# Binding a glycine-rich, largely nonpolar site on a DUF2620 protein

How does a small protein grip a surface that offers so few polar handles? That was the problem posed by our target, a bacterial DUF2620 domain-containing protein. At this site, isoleucines and a methionine lay among glycines, which have no side chain to hold, and charged or hydroxyl-bearing residues were sparse.

Here is the target sequence: MRVAIGGMKKPEMEAAIKRADSTIETVITTDIGAVPMLESGEVDYYFGACESGGGAAISILIGMIGYGKCCTVAKNGGQVNPEVIQKFIKDGKIVFGMAHDSIEKAVPVLVEALINAQ

And here is the starting design, a 72-residue minibinder: SSLSEVVKILMSGLDKRQRRVFRFFYRFFKKQINDEDEIITFLIPIFEKLMAADEDEFEELEEKMEKKMEKQ

Co-folded model of the target and the binder:
């Protein structure tokens, strides 16, 4: 599994992914830089943090990859719902946005859901 | 009405090259997204990115946009 990282707090995102599963390969990039990586299959997924989880880390990817491939897994102050994340993955989501203050609580749930969907 | 007014305000702050890129995202979001508030939510970060981009970042974004337009 290979994950492109964009948005805010990229080192923190990478550390959270590695803590959840040390075998996951990470690529620190940007939303724009992730476009060719996602299109070519160089990476499987994109994780991006922004201020509130309102879409700032994924808006470029919504336009370039597709609205149906993108979702938000945690907003600022919100809960992380494993069942919602599982449905996103079943529906073909590959671009995952989140609020920057939700990285520690969202990433373990998201990574486990992605592993279990393999 | 509220979406068209927000778009007018945002576009008035952009130069001609930036407007071309912004319009690409606006048209794409309108085709794919039914909720006007959600469209506005995604357009604001596009506007902010266009205002903040240096020339290299802007050229990269233009290039990606042009490739996507060619595939359509």
């Amino acid at each position: 599994m290979r994950v492109a990282i964009g948005g805010m707090k990229k080192p923190e995102m990478e550390a959270a992914i590695k803590r959840a599963d040390s075998t996951i390969e990470t690529v620190i990039t940007t939303d724009i830089g992730a476009v060719p990586m996602l299109e070519s299959g160089e990476v499987d997924y994109y994780f991006g943090a922004c201020e509130s989880g309102g879409g700032a880390a994924i808006s470029i990817l919504i336009g370039m990859i597709g609205y149906g491939k993108c979702c938000t897994v945690a907003k600022n102050g919100g809960q992380v719902n494993p069942e919602v994340i599982q449905k996103f993955i079943k529906d073909g989501k590959i671009v995952f946005g989140m609020a920057h203050d939700s990285i520690e609580k969202a990433v373990p749930v998201l990574v486990e859901a992605l592993i279990n969907a393999q | 009405s509220s979406l068209s007014e927000v778009v007018k305000i945002l576009m008035s702050g952009l130069d001609k090259r930036q407007r071309r890129v912004f319009r690409f995202f606006y048209r794409f979001f309108k085709k794919q997204i039914n909720d006007e508030d959600e469209i506005i939510t995604f357009l604001i970060p596009i506007f902010e990115k266009l205002m903040a981009a240096d020339e290299d970042e802007f050229e990269e974004l233009e290039e990606k946009m042009e490739k996507k337009m060619e595939k359509q």

In the starting model, the binder's helix 2 laid phenylalanines across target I60, I62, G63 and M64, and the following loop met target Y67. Helix 3 ran from that tyrosine past target S59 to D31, while helix 4 covered target I32, P36 and M64.

A script chose the edits, making each on the current lead, the best design up to that point. Every structure and effect described here came from computational prediction, and none was confirmed by experiment.

## L61Q

The first variant, L61Q in the binder's helix 4, was predicted to diminish binding. Leucine had touched target I32 and I60, whereas glutamine kept only I32. Neighboring contacts shifted too, with binder F58 reaching both isoleucines, but this apparently did not make up for a polar amide among hydrocarbon side chains. The starting design remained the current lead.

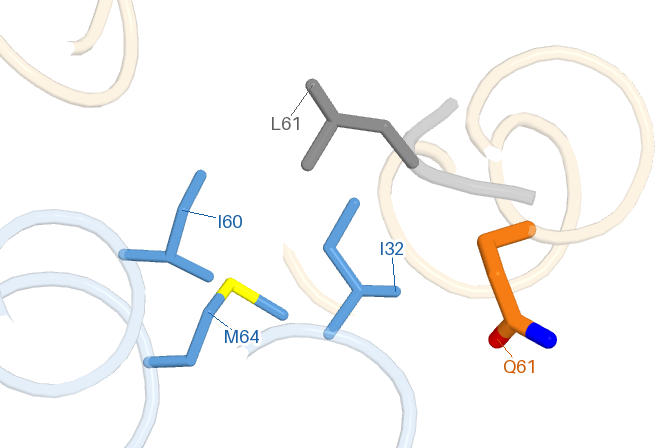
Binder edit L61Q, with the old side chain in gray, the new one in orange, and target I32, I60 and M64 in blue. Each close-up shows one of several predicted models, with close polar atoms joined by dashes; the text counts only contacts that most of the models share.

## T41L

In helix 3, T41L left predicted binding about the same. Threonine had only grazed target G54, and the longer leucine settled against it. Extra contact with this loop glycine seemed to be worth little, and the edit was not kept.

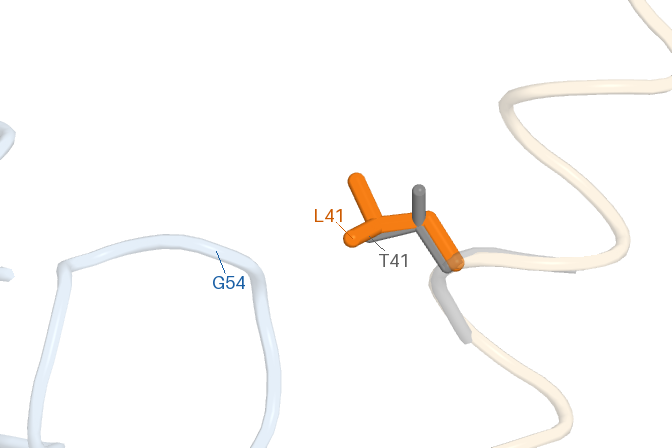
Binder edit T41L beside target G54.

## I46E

Further along helix 3, I46E was predicted to diminish binding sharply. Isoleucine had rested against target S59 and I60. The variant could not be placed reliably on the target, so there were no new contacts to inspect. A likely explanation was the cost of taking a charged carboxylate out of water and setting it beside a nonpolar side chain.

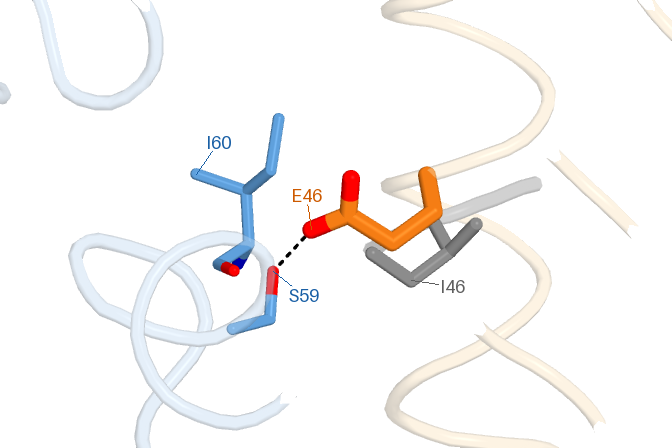
Binder edit I46E with target S59 and I60.

## K49R

K49R, also in helix 3, was predicted to boost binding greatly. Lysine had formed a salt bridge with target D31 and touched target I60. Arginine kept the bridge and let go of I60, while binder F28 gained contact with target I62, and binder K68 with target G63.

Arginine's flat guanidinium group can pair particularly well with a carboxylate, which may explain the gain, although the distant adjustments could have contributed. This variant became the current lead.

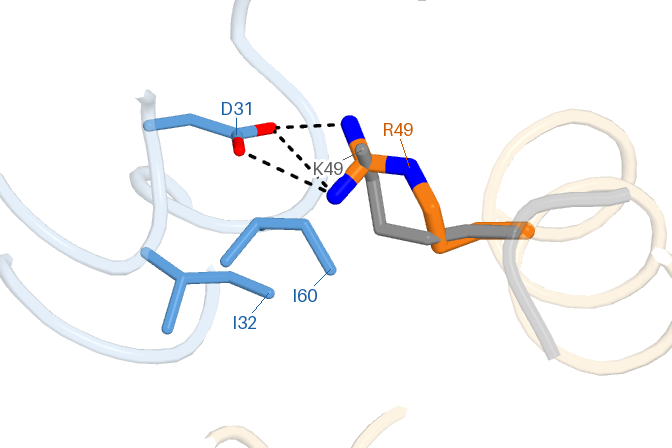
Binder edit K49R with target D31, I32 and I60.

## I33V

Trimming the loop after helix 2 with I33V was predicted to diminish binding severely. Valine still touched target Y67, as isoleucine had, but binder E38 no longer lay against that ring. Binder F28 also lost target G66 and binder K64 lost target M64, although binder R49 gained target I32 and I60. Isoleucine's extra carbon may have helped seat the surrounding interface, and it stayed.

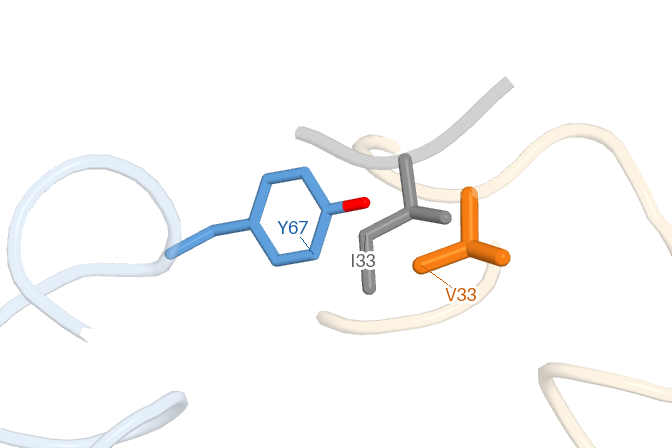
Binder edit I33V beside target Y67.

## F42L

Back in helix 3, F42L was predicted to diminish binding. Phenylalanine had contacted target G55 and I62, with a backbone hydrogen bond to target S59. Leucine touched all of these residues but lacked the bond. Perhaps the broad ring held the helix where its backbone could reach the serine. The edit was dropped.

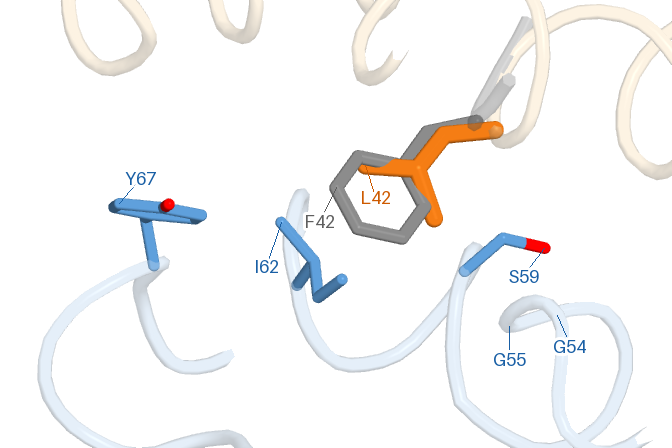
Binder edit F42L among target G54, G55, S59, I62 and Y67.

## L61E

Placing a charge in helix 4 with L61E was predicted to diminish binding greatly. Leucine had spanned target I32 and I60, and with glutamate the model gave no trustworthy arrangement of the complex. Taken with the glutamine variant, this suggested that the patch disfavored a polar side chain, and especially an acidic one.

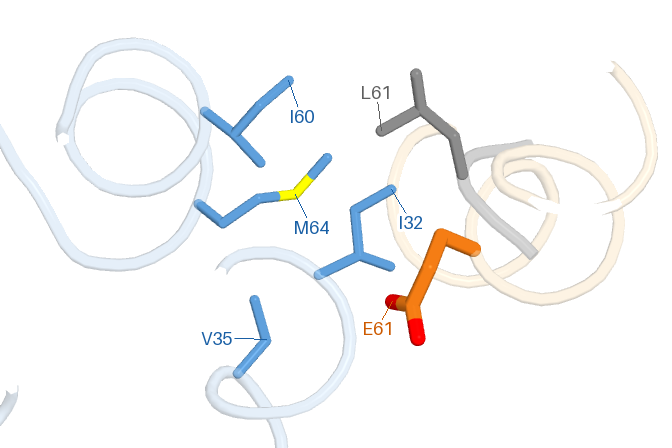
Binder edit L61E, overlaid on the earlier design's pose, with target I32, V35, I60 and M64.

## Q32E

At the end of helix 2, Q32E was predicted to boost binding. Glutamine had lain against target Y67 and hydrogen-bonded to its backbone, yet glutamate hardly reached that residue. Elsewhere, binder R49 regained target I60. These contacts did not readily explain the improvement. The current lead now carried K49R and Q32E.

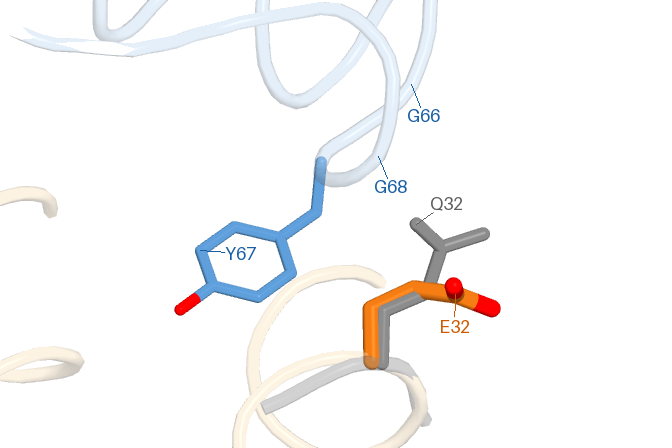
Binder edit Q32E near target G66, Y67 and G68.

## F29Y

Adding a hydroxyl in helix 2 through F29Y made no appreciable difference to predicted binding. Either ring contacted target I62. Tyrosine added a hydrogen bond to the backbone of target S59, but binder F42 lost its own bond to that serine. The exchange may simply have canceled out, and phenylalanine stayed.

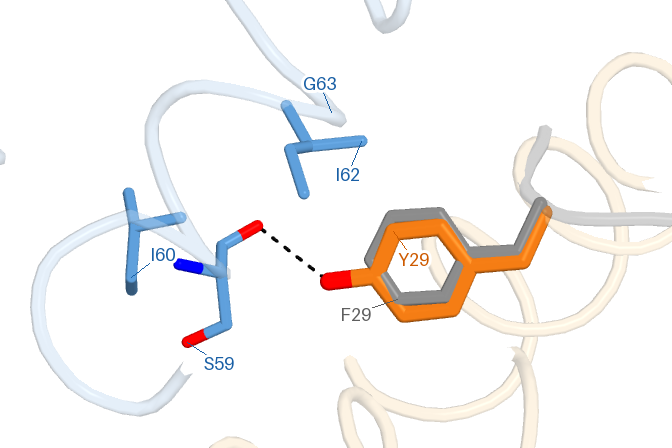
Binder edit F29Y with target S59, I60, I62 and G63.

## M65R

The helix 4 variant M65R was predicted to diminish binding. Methionine and arginine each only brushed target M64, and the contact that disappeared was elsewhere, between binder F42 and target I58. The local contacts offered no clear cause, and the edit was set aside.

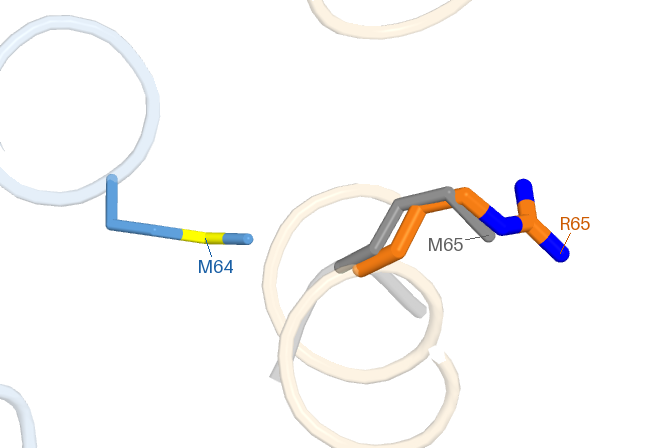
Binder edit M65R near target M64.

## F25L

Removing a ring from helix 2 with F25L was predicted to diminish binding steeply. Phenylalanine had stretched across target I60, G63 and M64, while leucine reached only G63. Binder F42 also lost target G55 and I58, along with its hydrogen bond to target S59. A glycine leaves a shallow hollow on a helix, and the ring probably covered both that hollow and its nonpolar rim in a way leucine could not.

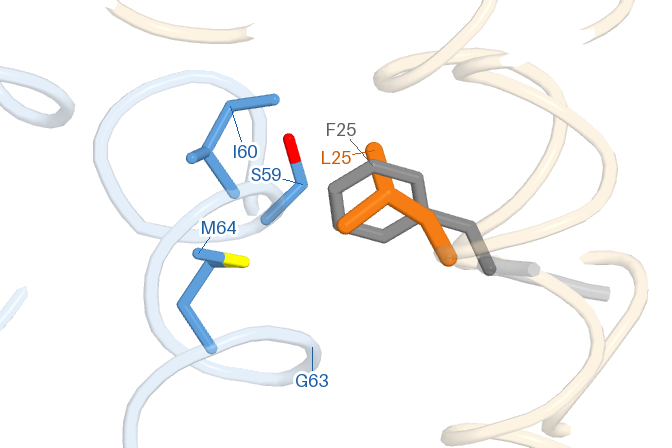
Binder edit F25L facing target S59, I60, G63 and M64.

## I46S

I46S, in helix 3, was predicted to diminish binding by a wide margin. Where isoleucine had pressed against target S59 and I60, serine merely skimmed S59. Binder F42 again lost target I58 and its bond to target S59. Since both glutamate and this small, uncharged residue fared badly, the position appeared to need nonpolar bulk.

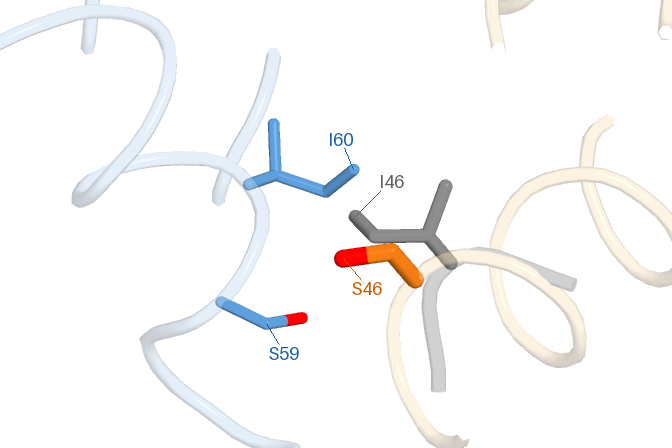
Binder edit I46S with target S59 and I60.

## F28V

Removing another helix 2 ring with F28V was predicted to boost binding. Phenylalanine had touched target I62, G63 and G66, and valine retained only G63. However, binder E32, a turn along the helix, gained a hydrogen bond to the backbone of target Y67. The smaller side chain may have let this end of the helix settle more favorably. F28V joined K49R and Q32E in the current lead.

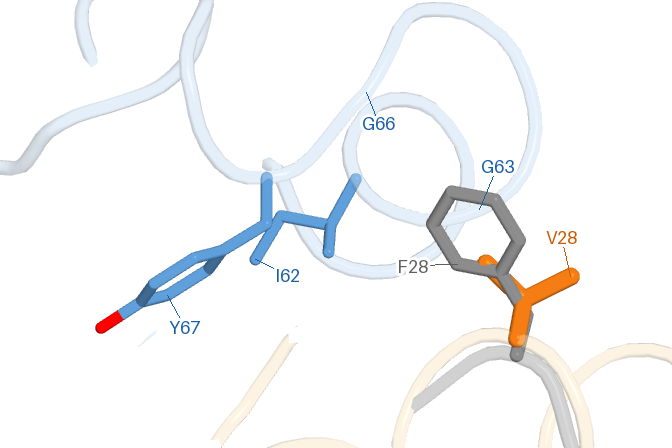
Binder edit F28V with target I62, G63, G66 and Y67.

## P45L

Predicted binding held roughly steady with P45L in helix 3. Proline had met target A56, and leucine extended to target G55 and S59 as well. Other gains included a salt bridge from binder K68 to target E39, but binder F42 lost target G55 and its bond to target S59. Gains and losses seemed to balance, and proline was retained.

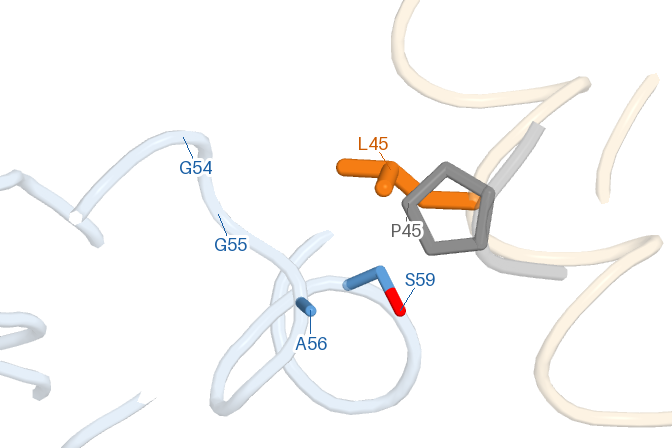
Binder edit P45L beside target G54, G55, A56 and S59.

## R49N

The helix 3 edit R49N was predicted to diminish binding sharply. Asparagine preserved the contact with target I60 but lost the salt bridge to target D31. Binder E57 also left target I32, while binder P45 picked up target S59. Alongside the lysine comparison, this pointed to a need for a long, positively charged side chain. Arginine stayed.

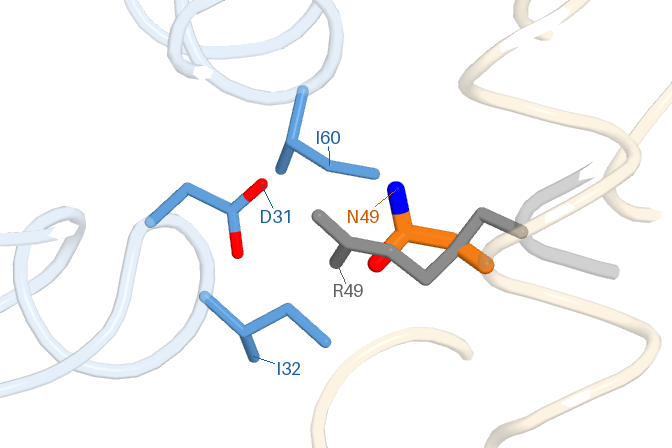
Binder edit R49N with target D31, I32 and I60.

## F25Q

An amide in helix 2, introduced by F25Q, was predicted to diminish binding greatly. The ring's close fit over target I60, G63 and M64 gave way to glancing contact with those residues and target S59, and binder E57 lost target I32. Leucine had also fared badly here, so the ring's size and shape probably mattered as well as its nonpolar character.

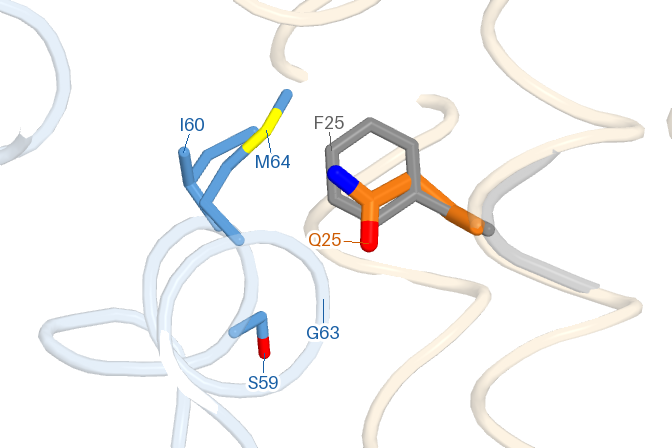
Binder edit F25Q facing target S59, I60, G63 and M64.

## L61I

With L61I in helix 4, predicted binding was essentially unchanged. Isoleucine kept target I32 but not I60, and binder K64 replaced binder E57 against target I32. Recall that glutamine had also lost target I60, in an earlier design, and had been penalized. Staying nonpolar therefore seemed more important than that particular contact. The edit was not carried forward.

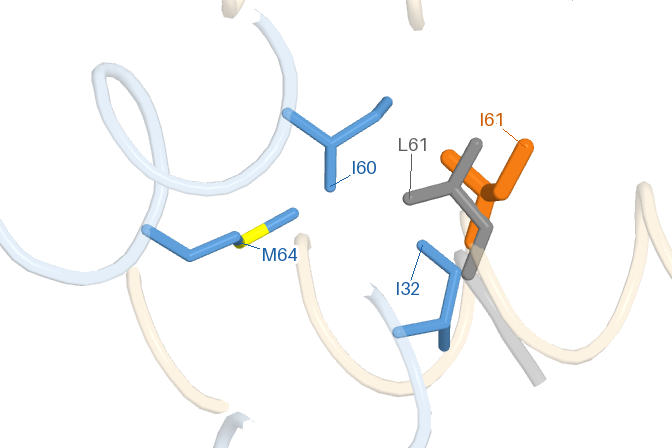
Binder edit L61I with target I32, I60 and M64.

## E60Q

Neutralizing a helix 4 charge with E60Q left predicted binding about where it was. Glutamate had leaned on target I32, which glutamine scarcely touched. Binder K64 gained target V35, and binder K68 lost its hydrogen bond to the backbone of target M64. The charge appeared dispensable, and the current lead stood.

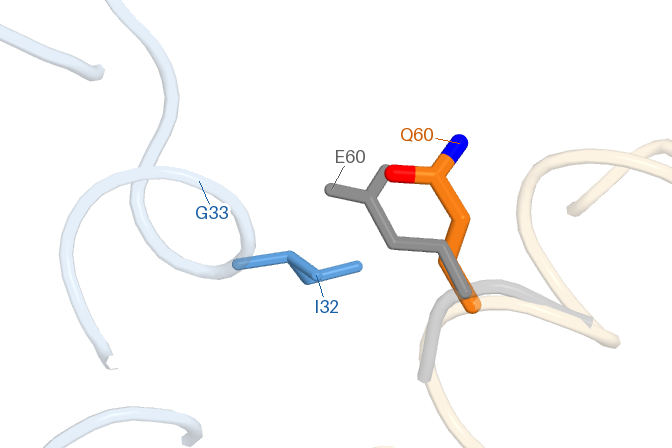
Binder edit E60Q near target I32 and G33.

## K49R, Q32E and F28V together

The best design overall carried K49R, Q32E and F28V. Together they were predicted to boost binding greatly over the start, and the interface was modelled with confidence.

Here is its sequence: SSLSEVVKILMSGLDKRQRRVFRFFYRVFKKEINDEDEIITFLIPIFERLMAADEDEFEELEEKMEKKMEKQ

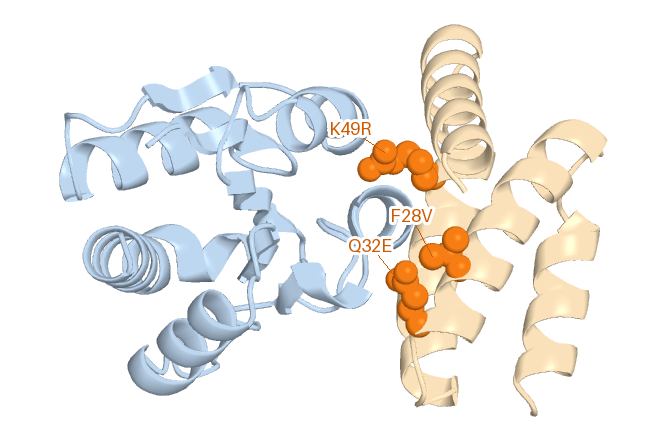
The whole final complex, with the target in pale blue, the binder in pale orange, and the side chains from K49R, Q32E and F28V as orange spheres.

So what did this target want from a binder? The predictions favored a well-fitted nonpolar center, with binder F25 spreading its ring over target I60, G63 and M64, binder I46 supplying bulk against target S59 and I60, and leucine or isoleucine at binder position 61 beside target I32. Around that center, they favored binder F42 near target S59 and I62, binder I33 against target Y67, and arginine at binder position 49 paired with target D31. Toward the end of helix 2, they preferred the smaller valine at binder position 28 and, for less clear reasons, glutamate at 32.

On the binder, the predictions argued against polar or acidic replacements at 25, 46 and 61, smaller side chains at 25, 33 and 42, a short neutral residue at 49, and arginine at 65. Added contacts at 29, 41 and 45 brought no clear benefit. What they favored was a close nonpolar fit around target I60, with a salt bridge to target D31 beside it.